A helical surface that mixes charged side chains with small nonpolar patches poses two problems at once: a binder must cover the patches closely, and it must offer polar partners to the charges it shields from water. The target here, a bacterial DUF1476 domain-containing protein, presents such a surface to an antibody Fv.

Target sequence: MSSFNDRKDAFENKFAHDEGLRFRVEARTCKLFGLWVAEQLGLNGADATTYAGEVVAANLEEAGFDDVKRKVRPDIDAKGLDISDHMLDTMLDQFAQTAKEQIMAE

Starting Fv: VH: QITLKESGPTLVKPTQTLTLTCTVSGFSLEPGLINWIRQPPGKALEWLGVIYKFNPPAYNAAFMSRLTITKDNSKNQVVLTMNNMDPVDTATYYCARTIFDDVKLPSPYWGQGTLVTVSS VL: DIQMTQSPSSLSASVGDRVTITCKASQHSYHFFAWYQQKPGKAPKLLIYDADKLETGVPDRFSGSGYGTDFTFTISSLQPEDIATYFCQHYGPRTLTFGQGTKLEIK

Here is the predicted structure of the unmutated complex.
């Protein structure tokens, strides 16, 4: 029986070497993050879904999430919300892990 | 149902500015992205740009120096402005709506298109 | 920028034939890929999205497959109303790129 650590190591190894898998996980991360930001902005329903899609659209020209943070920062500030860059990074890290788990289970 | 209709001039002289309007209508409209796409006669479709609900517009780099897309929410209209028209810009111009359903961005809704001829 | 190379540029086939059109992306496109049908004087009509998903109302003789750079569109049994030009499309978050098209005729 393969241990949990062996299966996790196999996925992490594939993730490190599969550009398509990394892209899929990043896109899902941006979607999850965008939905969370939409909630903070008070958006719901179709508006929340649209906002999340526009967060995804803001990224993909460079690795990482700098474009995504750059997209959401003005929206957060315009609403007067006290959400730090550290909190944004924390949430992106959490959603990146959630996105990996979702993609692995599919 | 969502419908889109392009309107504006069908003949433009070289160096003039083209202004086209896309009127969006339908019941139970959801926010979405409006793209402008053109097709020169007998040639491939060319994406010009997109206007969002929340983000600033994005433009094809080949056209961005002379292209502006704006929107008037009170009229459900999106306006394309393209400066310094040239005969090579002769094409059928379409507006098309993208629907977000996941991370995918398909364009299931297109206007009928309007042919713009640029000629001396 | 991603460029799309579509093959063949034209195709002639008989009613009932299986028709296959291919499209190759210059960069990895994952599954963000669509196929459109365009009849003369009409706007393009979306047939396939996400490489292999059928748009609502599209007959099931149309199908798509592929991932990454090589994508295929198939009509399982050609019908007279399928005379059209077919285009592939990559759709990115901020850009759209179309193939050159394949003109399909009935012989």
């Amino acid at each position: 029986m393969s241990s949990f650590n062996d299966r996790k190591d196999a996925f992490e190894n594939k993730f490190a070497h599969d550009e398509g898998l990394r892209f899929r996980v990043e896109a899902r991360t941006c979607k999850l993050f965008g939905l969370w930001v939409a909630e903070q902005l008070g958006l719901n329903g179709a508006d929340a879904t649209t906002y999340a899609g526009e967060v995804v659209a803001a990224n993909l020209e460079e690795a990482g999430f700098d474009d995504v943070k750059r997209k959401v920062r003005p929206d957060i500030d315009a609403k007067g919300l006290d959400i730090s860059d550290h909190m944004l990074d924390t949430m992106l890290d959490q959603f990146a892990q959630t996105a990996k788990e979702q993609i692995m289970a599919e | 149902q969502i419908t889109l209709k392009e309107s504006g001039p069908t003949l433009v002289k070289p160096t003039q500015t083209l202004t086209l309007t896309c009127t969006v209508s339908g019941f139970s409209l959801e926010p979405g992205l409006i793209n402008w796409i053109r097709q020169p006669p007998g040639k491939a479709l060319e994406w010009l740009g997109v206007i969002y609900k929340f983000n600033p517009p994005a433009y094809n780099a080949a056209f961005m120096s002379r292209l502006t897309i704006t929107k008037d929410n009170s009229k459900n209209q999106v306006v394309l402005t393209m400066n310094n028209m040239d005969p090579v810009d002769t094409a059928t111009y379409y507006c098309a709506r993208t629907i977000f359903d996941d991370v995918k961005l398909p364009s299931p809704y297109w206007g009928q298109g309007t042919l713009v001829t640029v000629s001396s | 920028d991603i460029q799309m190379t579509q093959s063949p540029s034209s195709l002639s086939a008989s009613v009932g034939d299986r028709v296959t059109i291919t499209c190759k992306a210059s960069q990895h496109s994952y599954h963000f890929f669509a196929w459109y049908q365009q009849k003369p004087g009409k706007a393009p009509k979306l047939l396939i999205y996400d490489a292999d998903k059928l748009e609502t109302g599209v007959p099931d003789r149309f199908s798509g497959s592929g991932y990454g750079t090589d994508f295929t569109f198939t009509i399982s049994s050609l019908q007279p109303e399928d005379i059209a030009t077919y285009f592939c499309q990559h759709y990115g978050p901020r850009t759209l790129t179309f193939g050159q098209g394949t003109k399909l005729e009935i012989k």

All structures and changes in binding described here are computed predictions, not laboratory measurements. Numbering is sequential along each chain. Binder residues carry the prefix VH or VL, and unprefixed residues belong to the target.

In the starting model, CDR-H2 lies against T50 and E54, CDR-H3 reaches K31 and G53, and the VL loops meet F23 and L60. Each step alters the parent sequence, the best design so far.

Step 1, VH F100N, is predicted to be very harmful. In the parent sequence, this CDR-H3 phenylalanine rests against G53 and E54, whereas the variant cannot be placed reliably on the target. Glycine leaves an open patch on a helix, which a nonpolar side chain probably covers better than a polar amide.

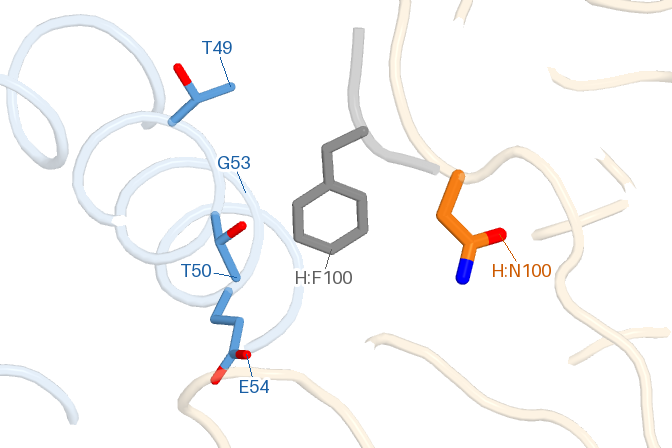
VH F100N is overlaid on the parent pose near G53 and E54, with the old side chain gray, the new one orange and target residues blue. These views use one predicted model apiece and draw its polar contacts as dashes; the text goes by what most predictions agree on, which may be fewer bonds.

Step 2 combines VH P31K + VL Y30G and underperforms in silico. The CDR-H1 proline originally touches T50, and the CDR-L1 tyrosine lies across E19, G20 and F23. No dependable complex emerges after the swaps. Removing a proline and adding a glycine could each loosen a loop, but their effects cannot be separated here.

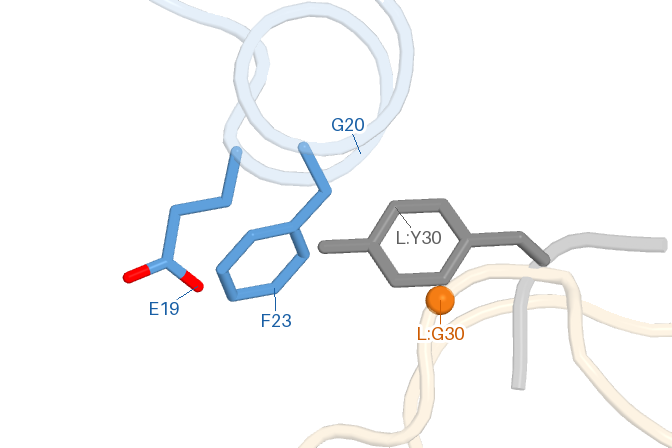
VL Y30G is shown beside E19, G20 and F23.

Step 3, VL Y30N, outperforms the parent sequence in silico and is carried forward. The asparagine gives up the tyrosine's packing on E19, G20 and F23 without finding a consistent partner of its own, so the contacts do not explain the gain. A large side chain at an interface is not necessarily an asset.

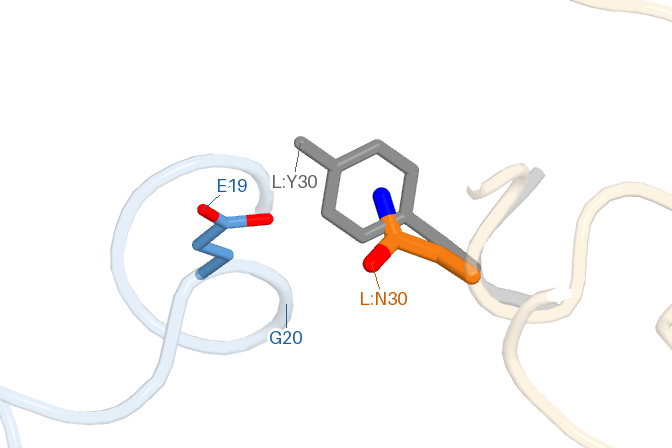
VL Y30N appears near E19 and G20, with the old binder overlaid on the new pose.

In step 4, VH F54L is expected to hurt badly. This CDR-H2 phenylalanine nestles among L43, D47, T50, Y51 and E54, while its backbone hydrogen-bonds to E54. With leucine, the binding arrangement becomes uncertain. Since leucine is also hydrophobic, the site seems to need the breadth and flatness of the ring.

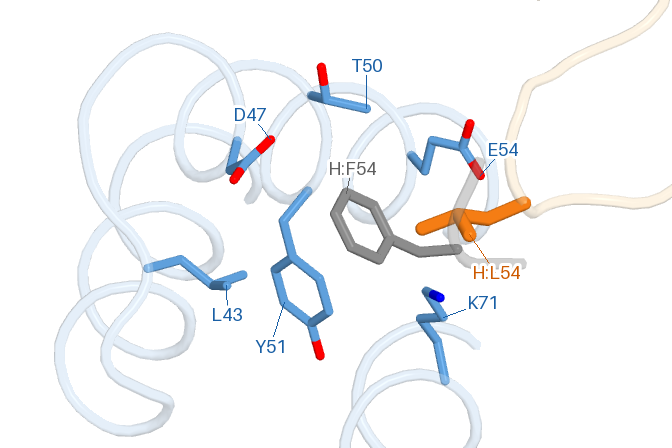
VH F54L is shown among L43, D47, T50, Y51, E54 and K71.

Step 5 makes the swap VH D102N, which underperforms by a wide margin in silico. The CDR-H3 aspartate forms salt bridges with R28 and K31 in the parent sequence, and the variant has no convincing fit. Asparagine keeps nearly the same shape but is neutral, which points to the negative charge as the important feature.

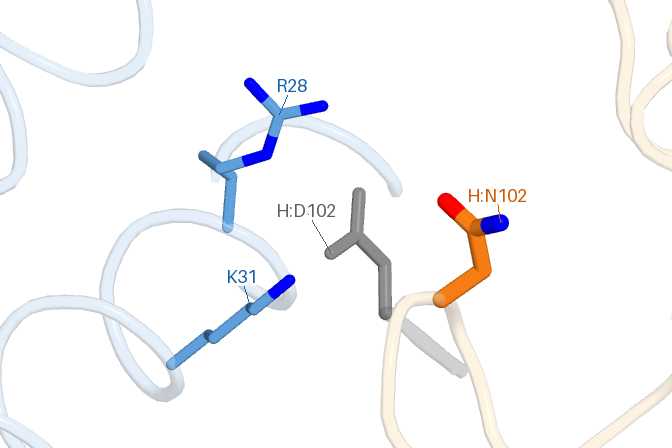
VH D102N is shown with R28 and K31.

VH N55K, step 6, is predicted to be strongly harmful. The CDR-H2 asparagine packs against E54 and K71, hydrogen-bonding to both, with the backbones of the loop and of E54 taking part. The lysine variant yields no trustworthy placement. Its side chain is probably too long for this network and may be repelled by K71.

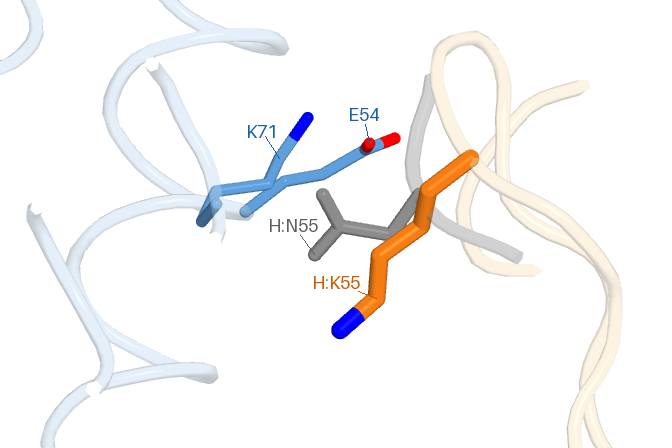
VH N55K is shown next to E54 and K71.

Step 7 pairs VH F54K + VH N55D and is expected to hurt severely. The swaps replace both the ring beside Y51 and the amide at E54 and K71, leaving the complex poorly defined. Aspartate might seem a natural partner for K71, but its side chain cannot donate a hydrogen bond. Given step 4, however, losing the ring could be explanation enough.

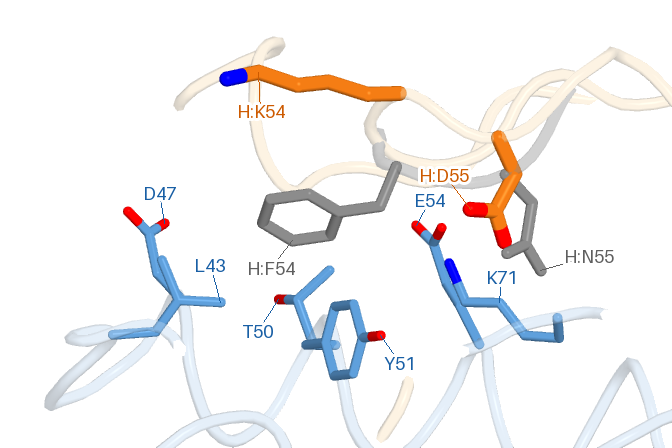
VH F54K + VH N55D is overlaid on the parent pose near T50, Y51, E54 and K71.

With VH N55P in step 8, the design greatly underperforms in silico. The parent's hydrogen bonds to E54 and K71 give way to an unresolved binding mode. Proline has neither a side-chain amide nor a backbone NH, and it restricts the shape of the loop, any of which could disrupt the network.

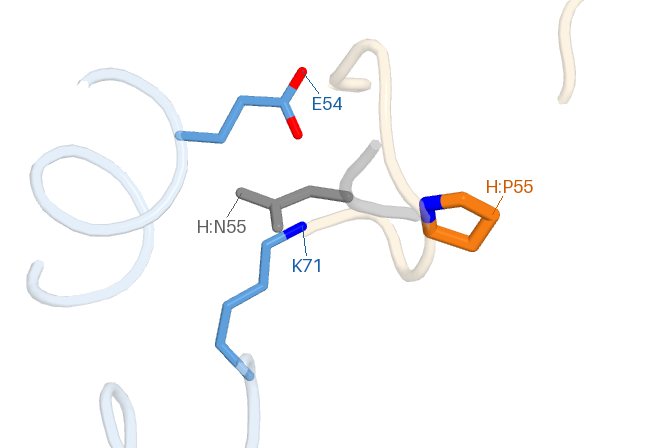
VH N55P is shown alongside E54 and K71.

Step 9, VH Y52S + VL H28V, is predicted to be harmful. In CDR-H2, serine keeps the tyrosine's contact with E54 and adds a hydrogen bond to it, and the VH F54 backbone gains another to K71. In CDR-L1, valine loses the histidine's glancing contact with E19. These changes do not readily explain the decline, and they show that extra hydrogen bonds need not improve a design.

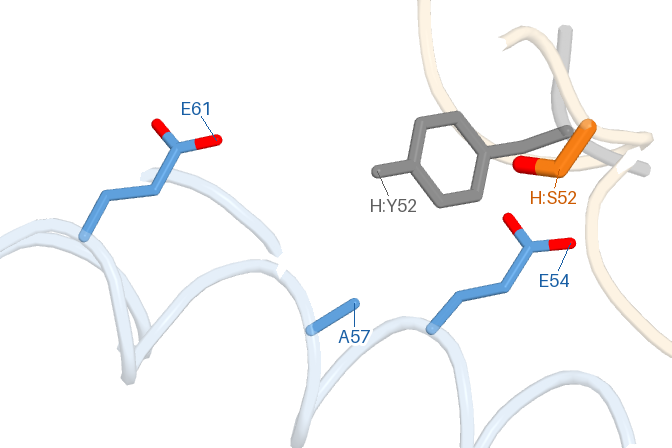
VH Y52S is shown with E54, A57 and E61.

Step 10 joins VH Y52S + VH N55Q and underperforms heavily in silico. Both original residues touch E54, and VH N55 also bonds to K71, but the variant's contacts cannot be assigned with confidence. The larger loss than in step 9 suggests that glutamine's extra methylene puts the amide out of register, although that swap is never tested alone.

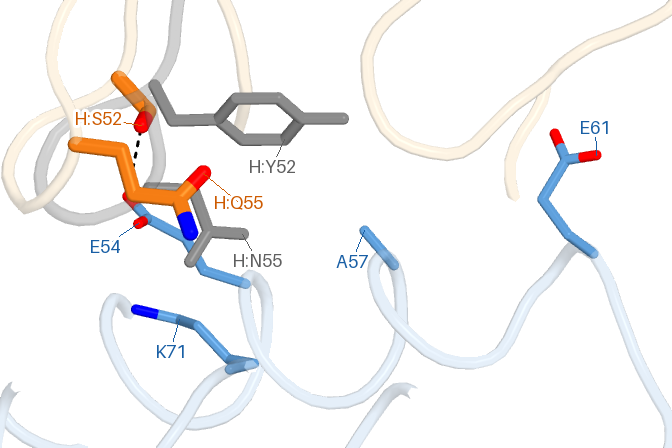
VH Y52S + VH N55Q is shown near E54, A57, E61 and K71.

In step 11, VH K53T + VH F100V is predicted to be harmless but offers no gain, so the parent sequence stays. Threonine gives up the CDR-H2 lysine's salt bridge to D47 while keeping its packing on T50 and its backbone hydrogen bond to E54. Valine covers G53, as phenylalanine does. Taken with step 1, this suggests that nonpolar character matters more than aromaticity at VH 100.

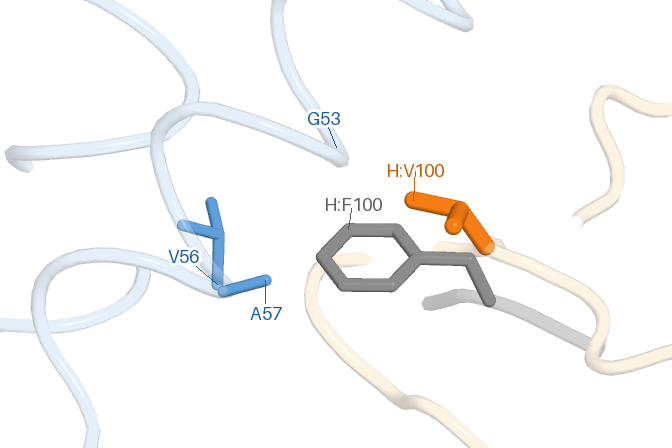
VH F100V is shown beside G53, V56 and A57.

Step 12, VH K53Y, is expected to hurt. Tyrosine likewise retains the T50 and E54 contacts and loses the D47 salt bridge, but now VH N55 also loses its hydrogen bond to the E54 backbone. Because step 11 tolerates the missing salt bridge, the likelier cause is a bulky ring disturbing the rest of the loop.

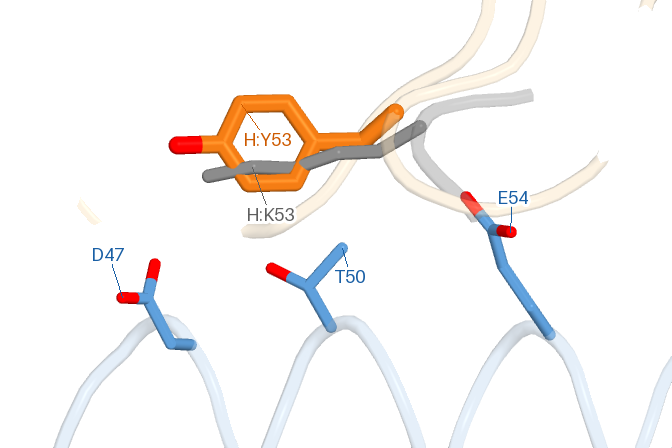
VH K53Y is shown with D47, T50 and E54.

Step 13 introduces VH L33R, predicted to be highly harmful. This CDR-H1 leucine has no persistent contact with the target, and the arginine variant cannot be positioned with any certainty. The contacts give no explanation, though a long, charged side chain may fit poorly among the binding loops, even with acidic E54 nearby.

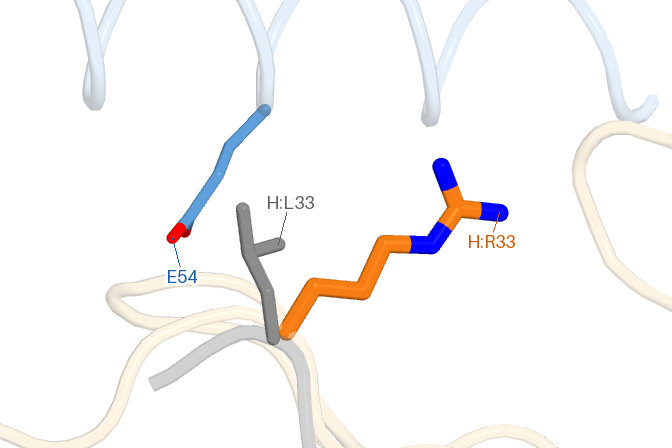
VH L33R is overlaid on the parent pose near E54.

VH V103D, in step 14, outperforms the parent sequence by a wide margin in silico and is kept. The CDR-H3 valine only grazes A27. Aspartate packs against A27, R28 and K31, forming a salt bridge with R28 and a hydrogen bond to its backbone. Elsewhere, VH F100 reaches T50, and VL N30 touches L60 and hydrogen-bonds to its backbone. The gain plausibly comes from complementing the same basic patch that VH D102 engages.

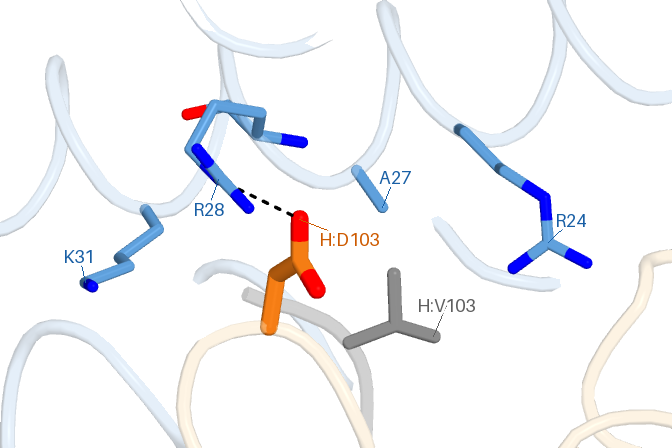
VH V103D appears with R24, A27, R28 and K31, with the old binder overlaid on the new pose.

Step 15, VH L33F + VL Y91L, is expected to help, and both swaps are retained. VH L33, which touches E54 in the current parent sequence, becomes a ring resting on A57. In CDR-L3, leucine takes over the tyrosine's contact with L60. VH F100 leaves T50 and gains K31, T49 and A52, while VH D102 loses its packing on K31 and VL N30 its hydrogen bond to L60. A better nonpolar fit may outweigh these losses, but neither swap can be credited alone.

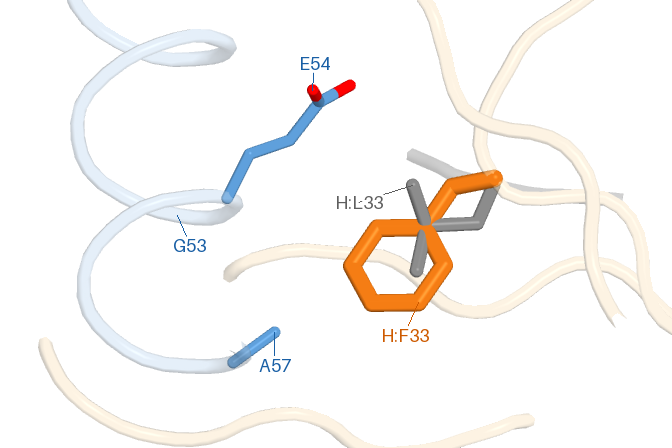
VH L33F is shown beside G53, E54 and A57.

The best design overall carries VH L33F + VH V103D + VL Y30N + VL Y91L. It far outperforms the starting Fv in silico, and its interface is modelled with confidence.

Final Fv: VH: QITLKESGPTLVKPTQTLTLTCTVSGFSLEPGFINWIRQPPGKALEWLGVIYKFNPPAYNAAFMSRLTITKDNSKNQVVLTMNNMDPVDTATYYCARTIFDDDKLPSPYWGQGTLVTVSS VL: DIQMTQSPSSLSASVGDRVTITCKASQHSNHFFAWYQQKPGKAPKLLIYDADKLETGVPDRFSGSGYGTDFTFTISSLQPEDIATYFCQHLGPRTLTFGQGTKLEIK

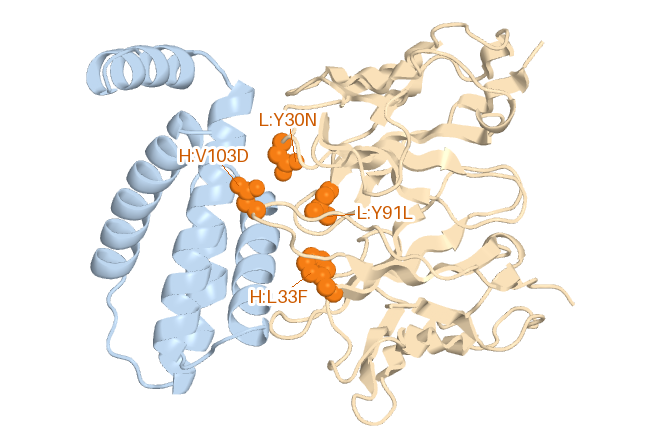
The whole final complex is shown with the target pale blue, the binder pale orange and the side chains that differ from the start as orange spheres.

For this target, the predictions favor acidic side chains at VH 102 and VH 103, facing R28 and K31. In CDR-H2, they favor phenylalanine at VH 54, against the surface around T50 and Y51, and asparagine at VH 55, bonding to E54 and K71. They also favor nonpolar cover for the patch running from G53 to L60: phenylalanine or possibly valine at VH 100 and, as a pair, phenylalanine at VH 33 with leucine at VL 91. At VL 30, asparagine is preferred to tyrosine.

The changes to avoid, by the same predictions, are neutralizing VH 102, removing the ring at VH 54, replacing the short amide at VH 55, and placing a polar amide at VH 100, a bulky ring at VH 53 or arginine at VH 33.